Changing a nanobody against an Eggerthellaceae oxidoreductase

The target, an oxidoreductase from Eggerthellaceae: MDMTKAFLINYDDCFGCHACEVACQMLHDLPVGQYGIKVECVGPWEYGTKKWQYDFVPVYTAQCTQCPERTSAGLLPSCVQHCEAQCLRYGDVDDLAAELDGQQKLILQVPPKPCSGAIA

The starting nanobody, numbered sequentially along its chain: QVQLVESGGGLVQAGGSLRLSCAVSGRTSSVAQMGWFRQAPGKEREFVAGITWRAGRSYVADSAKGRFTISRDNAKNSVYLQMDSLKPEDTALYYCAATPYYYNLKKLRPGLMAYWGQGTQVTVSS

This is the structural model for those sequences.
Amino acid sequence: MDMTKAFLINYDDCFGCHACEVACQMLHDLPVGQYGIKVECVGPWEYGTKKWQYDFVPVYTAQCTQCPERTSAGLLPSCVQHCEAQCLRYGDVDDLAAELDGQQKLILQVPPKPCSGAIA
Amino acid sequence: QVQLVESGGGLVQAGGSLRLSCAVSGRTSSVAQMGWFRQAPGKEREFVAGITWRAGRSYVADSAKGRFTISRDNAKNSVYLQMDSLKPEDTALYYCAATPYYYNLKKLRPGLMAYWGQGTQVTVSS
């Protein structure tokens, strides 16, 4: 039985270069303004004495396919391959979950299913 | 940056046992998988065993299955290769390696690894 795949996002290291967005767009022929992965800037705001919230956070969307041609061949998803900061990992959800330690800025995301927008 | 230092190699008689150690230092949080590889004289470097650093899930190559065991101790930042029932064809320079990504452990190969140790010699005499 295949293990659920997920992405681990370490946004301690992300500096907002957007290479992951472009890599995904180029591989999947996504038009400008559509994203399988989107880097969001959370902040800046000050919340205490010399304490600031200011992070770039990659987030996967329903347009993420997990790059099946690449991953079935044992290669990394395009976004993971092209992240210069090495802030993205892809693999079995149990392997990735073992990295969660409460100390690092980590998000574990199973890519969402496409949303069917038709509600009667 | 991650540094890897192997130890525990040596000369051993066929049928004997040896335990290799790999000390991991530097940015150890960046390590996802570790592996042992070996290179016999005149041959290409080949995969021996691999392990997921945090979960501890492992795989041993068919040539060593049942004889070698890979393990890790995250508290000591170390990976071990227990080699039992050693054969002369196990003679090689053994390398510890690490990668920041999760690959299929059954298909690990040298080109997927980002960091390498200097190697430790294992010689098995008949």

Every structure and outcome here is a model's prediction, and none comes from an experiment.

Would A55S, in the binder's CDR2, be a predicted gain or loss for binding?

Result: A large loss. A55 packs against the target's D95, while the serine design has no reliable pose. With no new contacts to read, the cause stays open, and the starting nanobody remains the working design.

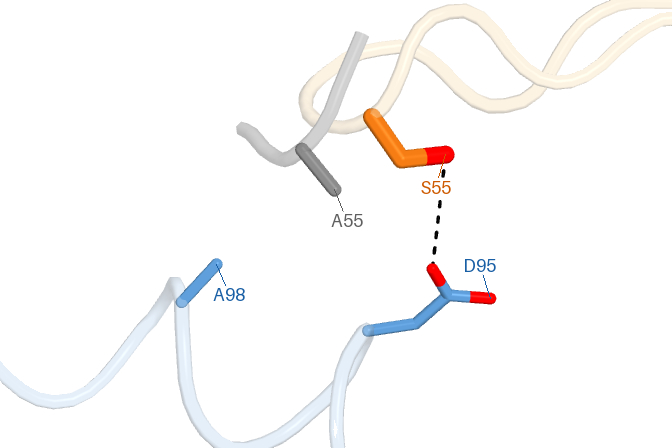
A55S near target D95 and A98, with the old side chain gray, the new one orange and target residues blue. Throughout, dashed lines are the polar contacts of just the one model drawn; the description keeps to bonds found in a majority of the models.

What is the predicted impact of S29I in CDR1 together with T99S in CDR3?

Result: Binding strength increases, and this becomes the working design. Position 29 only grazes the target's R89 before and after, and position 99 has no lasting contact. The binder's T52 gains a hydrogen bond to target D95, so the benefit may be indirect.

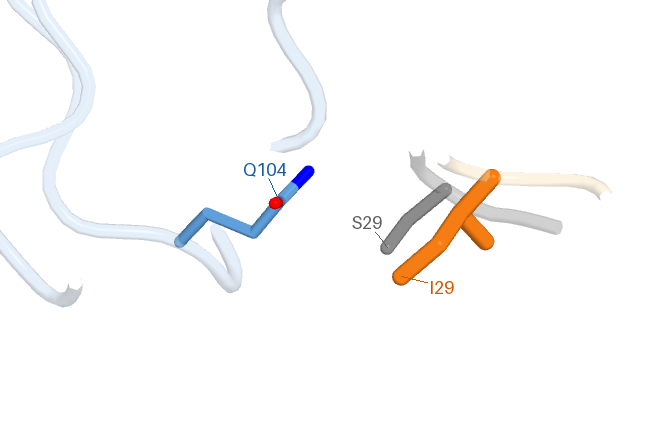
S29I with target Q104.

Is A55S with P100K, in CDR3, expected to sacrifice binding strength?

Result: Yes, strength is sacrificed, and both changes are dropped. S55 hydrogen-bonds to target D95. K100 keeps proline's backbone hydrogen bond with target R89 and adds packing and a hydrogen bond to Q86. However, the binder's T52 and Y101 lose their bonds to those same partners, D95 and Q86, so the new bonds may merely displace old ones.

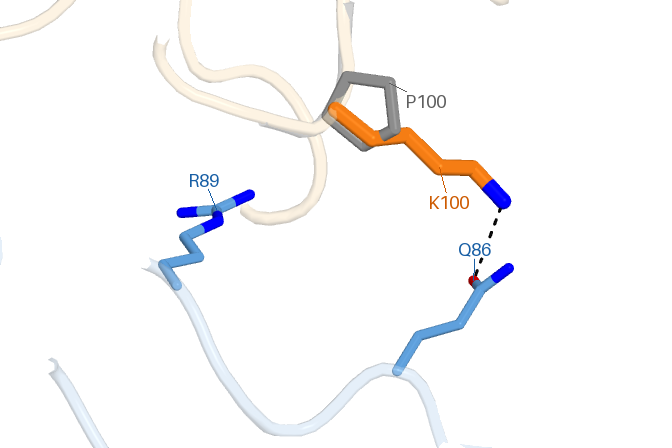
P100K with target Q86 and R89.

Do A32Y in CDR1 and P100Y strengthen predicted binding?

Result: No, binding gets much weaker. Where alanine grazed target R89, Y32 hydrogen-bonds to it and packs against both R89 and E99. Y100 keeps the backbone bond. Despite further new contacts, the binder's S30 loses its backbone bond with R89, and its R54 leaves target A98. Two bulky rings may shift how the loops sit, and neither is kept.

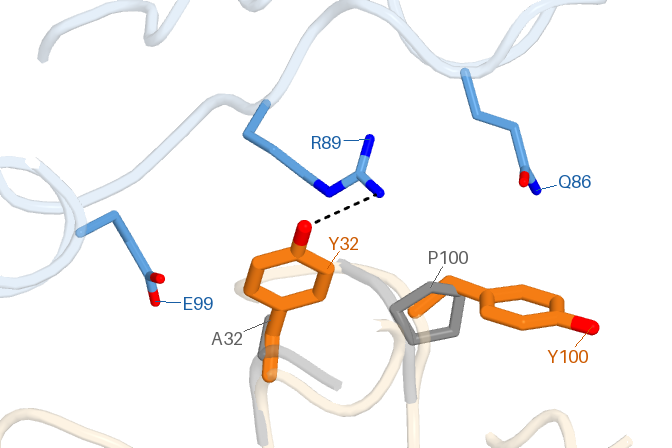
A32Y and P100Y with target Q86, R89 and E99.

Is predicted binding lost with Y101Q in CDR3?

Result: No, it is gained, and Q101 joins the working design. Tyrosine packs against target L76 and V80 and hydrogen-bonds to Q86. Glutamine keeps only the L76 contact but adds a hydrogen bond to the backbone of target L88. Its slim, flexible amide probably suits this strand better than a ring does.

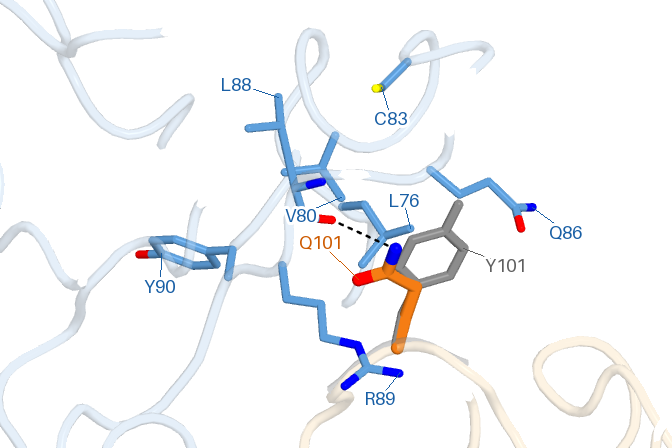
Y101Q with target L76, V80, Q86 and L88.

With R54A and R57P in CDR2, is the nanobody predicted to bind less or more avidly than the working design?

Result: Far less avidly, so both arginines stay. R54 packs against target A98 and E99, and R57 forms salt bridges with D92 and D95. In the variant, A54 has no stable contact and the pose changes, putting P57 against the target's P44, W52 and Y54. Removing two positive charges plausibly loosens the hold on this acidic patch.

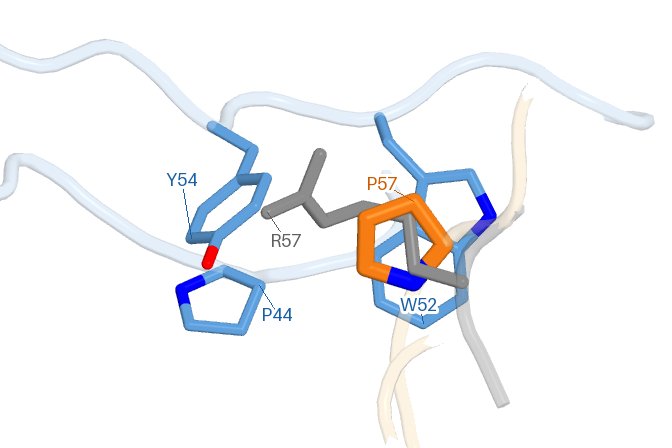
R57P with target P44, W52 and Y54, the old binder laid onto the new pose.

Would I29V with R57I be a gain or a loss for modelled binding?

Result: A large loss, and the pair is discarded. V29 gains a backbone hydrogen bond with target R89, but I57 only brushes D95 and cannot replace arginine's two salt bridges. The binder's T52 also loses its hydrogen bond to D95, and A55 its packing there. Losing the charge at 57 is the likelier cause, though it is not tested alone.

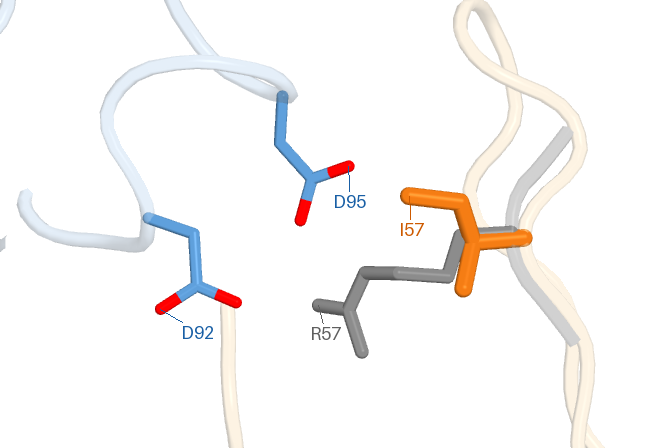
R57I with target D92 and D95.

How do I29S and T52R, the latter in CDR2, affect computed binding strength?

Result: Binding strength increases, and both changes are carried forward. Restoring serine at 29 turns glancing contacts with target R89 and Q104 into a backbone hydrogen bond with R89. R52 packs against target D95 as threonine did, but replaces the hydrogen bond with a salt bridge. Either change could contribute.

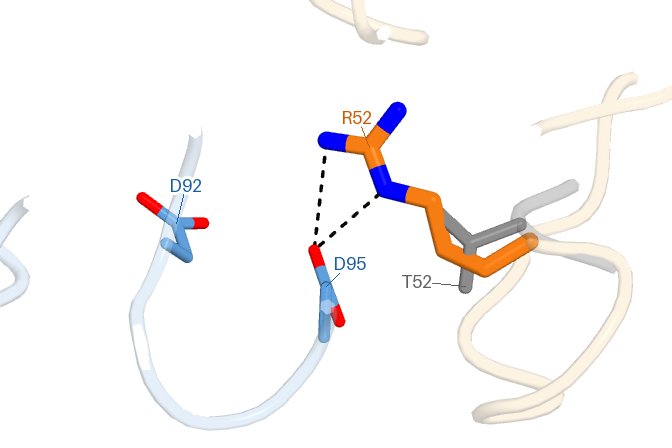
T52R with target D92 and D95.

Does R52S sacrifice predicted binding strength?

Result: Yes, a great deal, so R52 stays. Serine hydrogen-bonds to target D95 but gives up the packing and the salt bridge. The binder's S29 also loses its bond with target R89, and its R54 comes close to that like charge. A short polar side chain seems insufficient here.

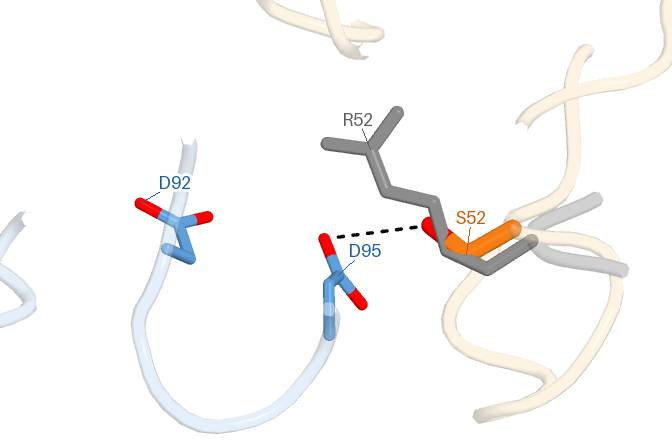
R52S with target D92 and D95.

Are S29D and Y103I, the latter in CDR3, expected to strengthen binding?

Result: No, binding gets much weaker, and neither is adopted. The pose changes: D29 has no lasting contact in place of serine's bond with target R89, and I103 skims R89 and E99 where tyrosine rested against L76. An acidic residue might look like a partner for R89, but no salt bridge appears.

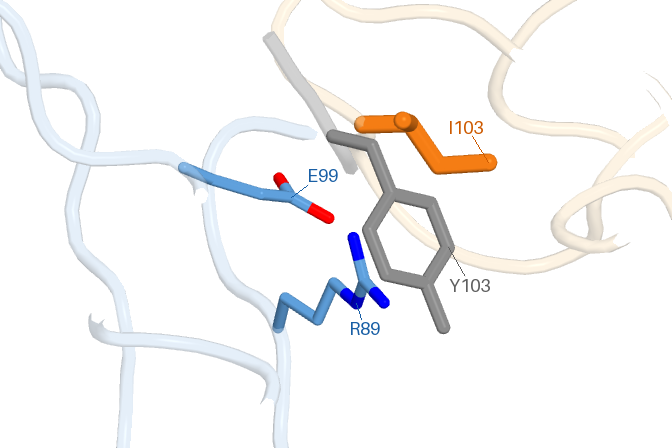
Y103I with target R89 and E99, the old binder laid onto the new pose.

Is modelled binding lost with R27K in CDR1?

Result: No, it is preserved at about the same level, and the working design keeps R27. That arginine bridges to target D13 in the starting design but by now has no stable partner. Lysine restores the salt bridge without clear benefit, suggesting that this contact matters little.

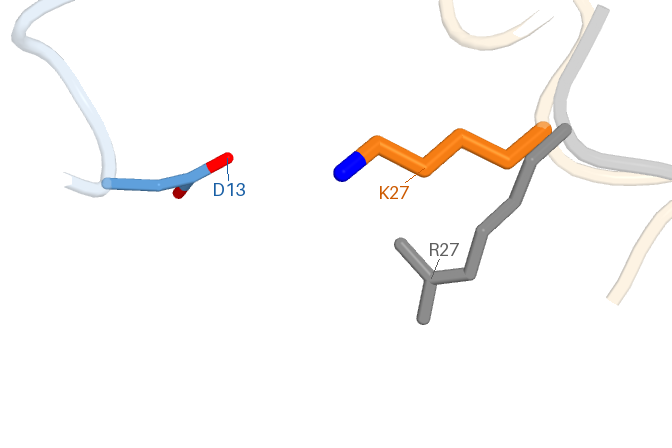
R27K with target D13.

With S30R in CDR1 and R52F, is binding predicted to be less or more avid?

Result: About equally avid, so the working design stands. R30 keeps serine's backbone bond with target R89 and adds a hydrogen bond to Q86. F52 packs against target D95 without a salt bridge, while the binder's Y102 loses its packing there. Bulk at 52 may supply much of what serine lacked, or R30 may offset a loss.

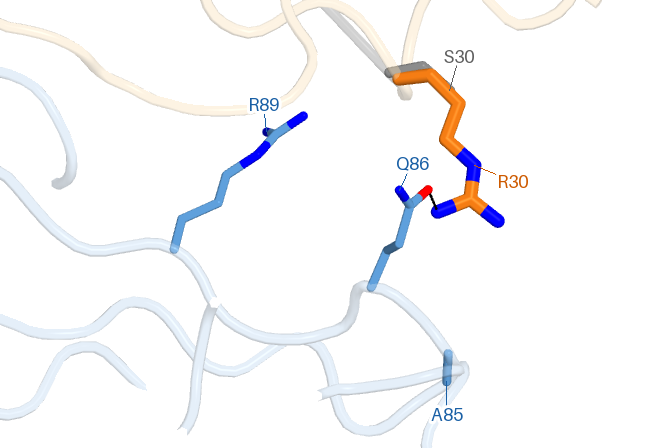
S30R with target A85, Q86 and R89.

Would R54Y with Y103L be a predicted gain or loss?

Result: A loss, and both are set aside. Y54 packs against target A98 and E99 just as arginine does, but L103 loses tyrosine's contact with target L76. The binder's Q101 gains packing against R89. Leucine's shorter reach may be the cost, although the missing charge at 54 could also count.

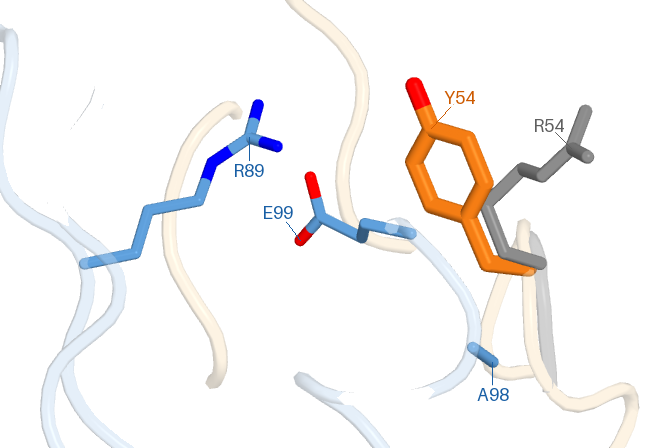
R54Y with target R89, A98 and E99.

What impact are S29M and Y102S, the latter in CDR3, predicted to have?

Result: Binding strength decreases sharply, and the working design is unchanged. S29 has its backbone bond with target R89, while Y102 packs against R89, D95, L96 and E99 and hydrogen-bonds to E99. The variant yields no dependable pose. Serine is too small to span those residues, a likely explanation, though M29 may share the blame.

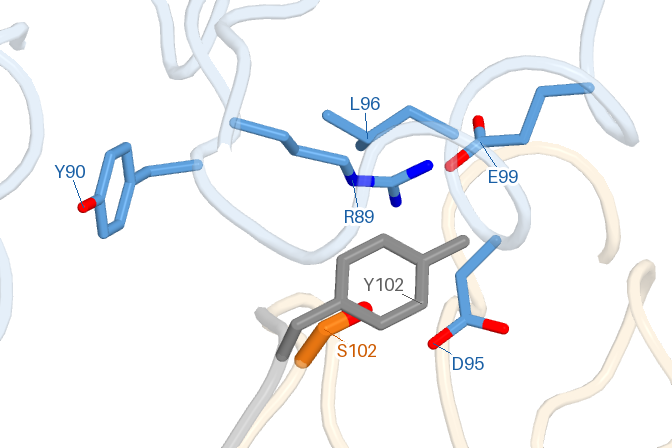
Y102S with target R89, D95, L96 and E99, the variant laid onto the earlier design's pose.

Does P100E sacrifice computed binding strength?

Result: Yes, by a wide margin, so proline stays. E100 retains the backbone bond with target R89 and adds a hydrogen bond to Q86. The binder's R54 gains a salt bridge with target E99 but approaches the positive R89, and Y102 loses its packing against R89. Proline's rigid ring may hold CDR3 in shape, which would also fit the lysine and tyrosine designs.

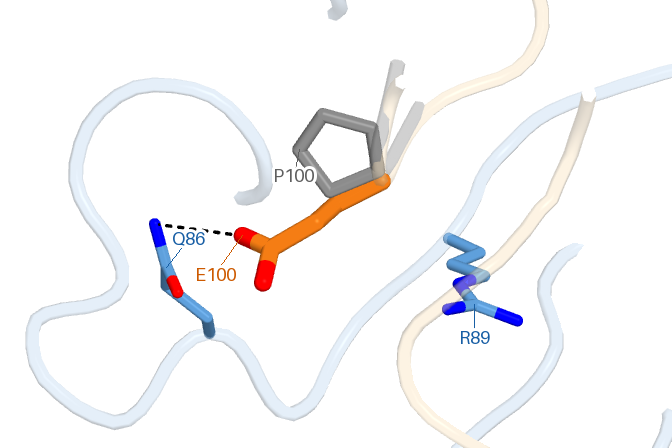
P100E with target Q86 and R89.

Do R54F and Y102D strengthen predicted binding?

Result: No, binding gets far weaker, and neither is kept. F54 preserves the packing against target A98 and E99. D102 forms a salt bridge with target R89, but gives up tyrosine's broad packing and hydrogen bond and sits near the negative D95. The binder's S29 and S30 both lose their backbone bonds with R89. The new charge pair seems a poor trade for the ring.

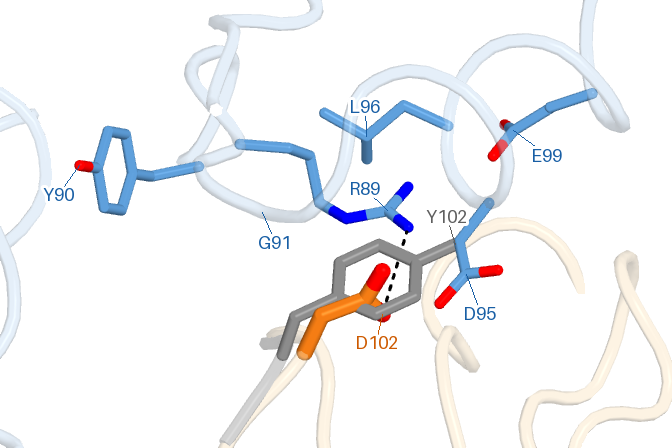
Y102D with target R89, D95, L96 and E99.

The best design overall carries T52R, T99S and Y101Q, with position 29 back at serine. It is predicted to bind far better than the start, with a confidently modelled interface.

Its sequence: QVQLVESGGGLVQAGGSLRLSCAVSGRTSSVAQMGWFRQAPGKEREFVAGIRWRAGRSYVADSAKGRFTISRDNAKNSVYLQMDSLKPEDTALYYCAASPQYYNLKKLRPGLMAYWGQGTQVTVSS

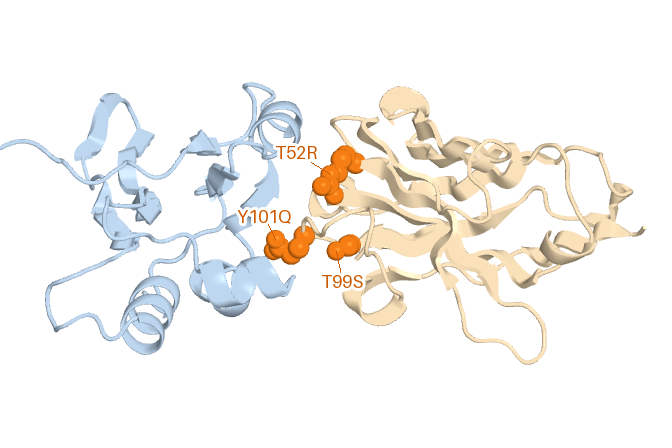
The final complex, with the target pale blue, the binder pale orange and side chains that differ from the start as orange spheres.

What does this target want from a binder? Around its R89, the predictions favor backbone hydrogen bonds from the binder's S29, S30 and P100, with proline preferred to every replacement tried. They favor glutamine at 101 to reach the target's L88 backbone, tyrosine at 102 to span R89 and the helix bearing D95, L96 and E99, and tyrosine at 103 against L76.

Facing that acidic helix, they favor a large side chain at 52, arginine or possibly phenylalanine, along with alanine at 55 and arginines at 54 and 57. The evidence for 54, 57, 102 and 103 comes from paired changes and is less certain.

The predictions argue against serine at 52 or 55, removing the charge at 57, shrinking 102 or 103, and introducing acidic residues at 29, 100 or 102. An added hydrogen bond or salt bridge is not enough by itself, especially when established contacts with target R89 and D95 are lost in exchange.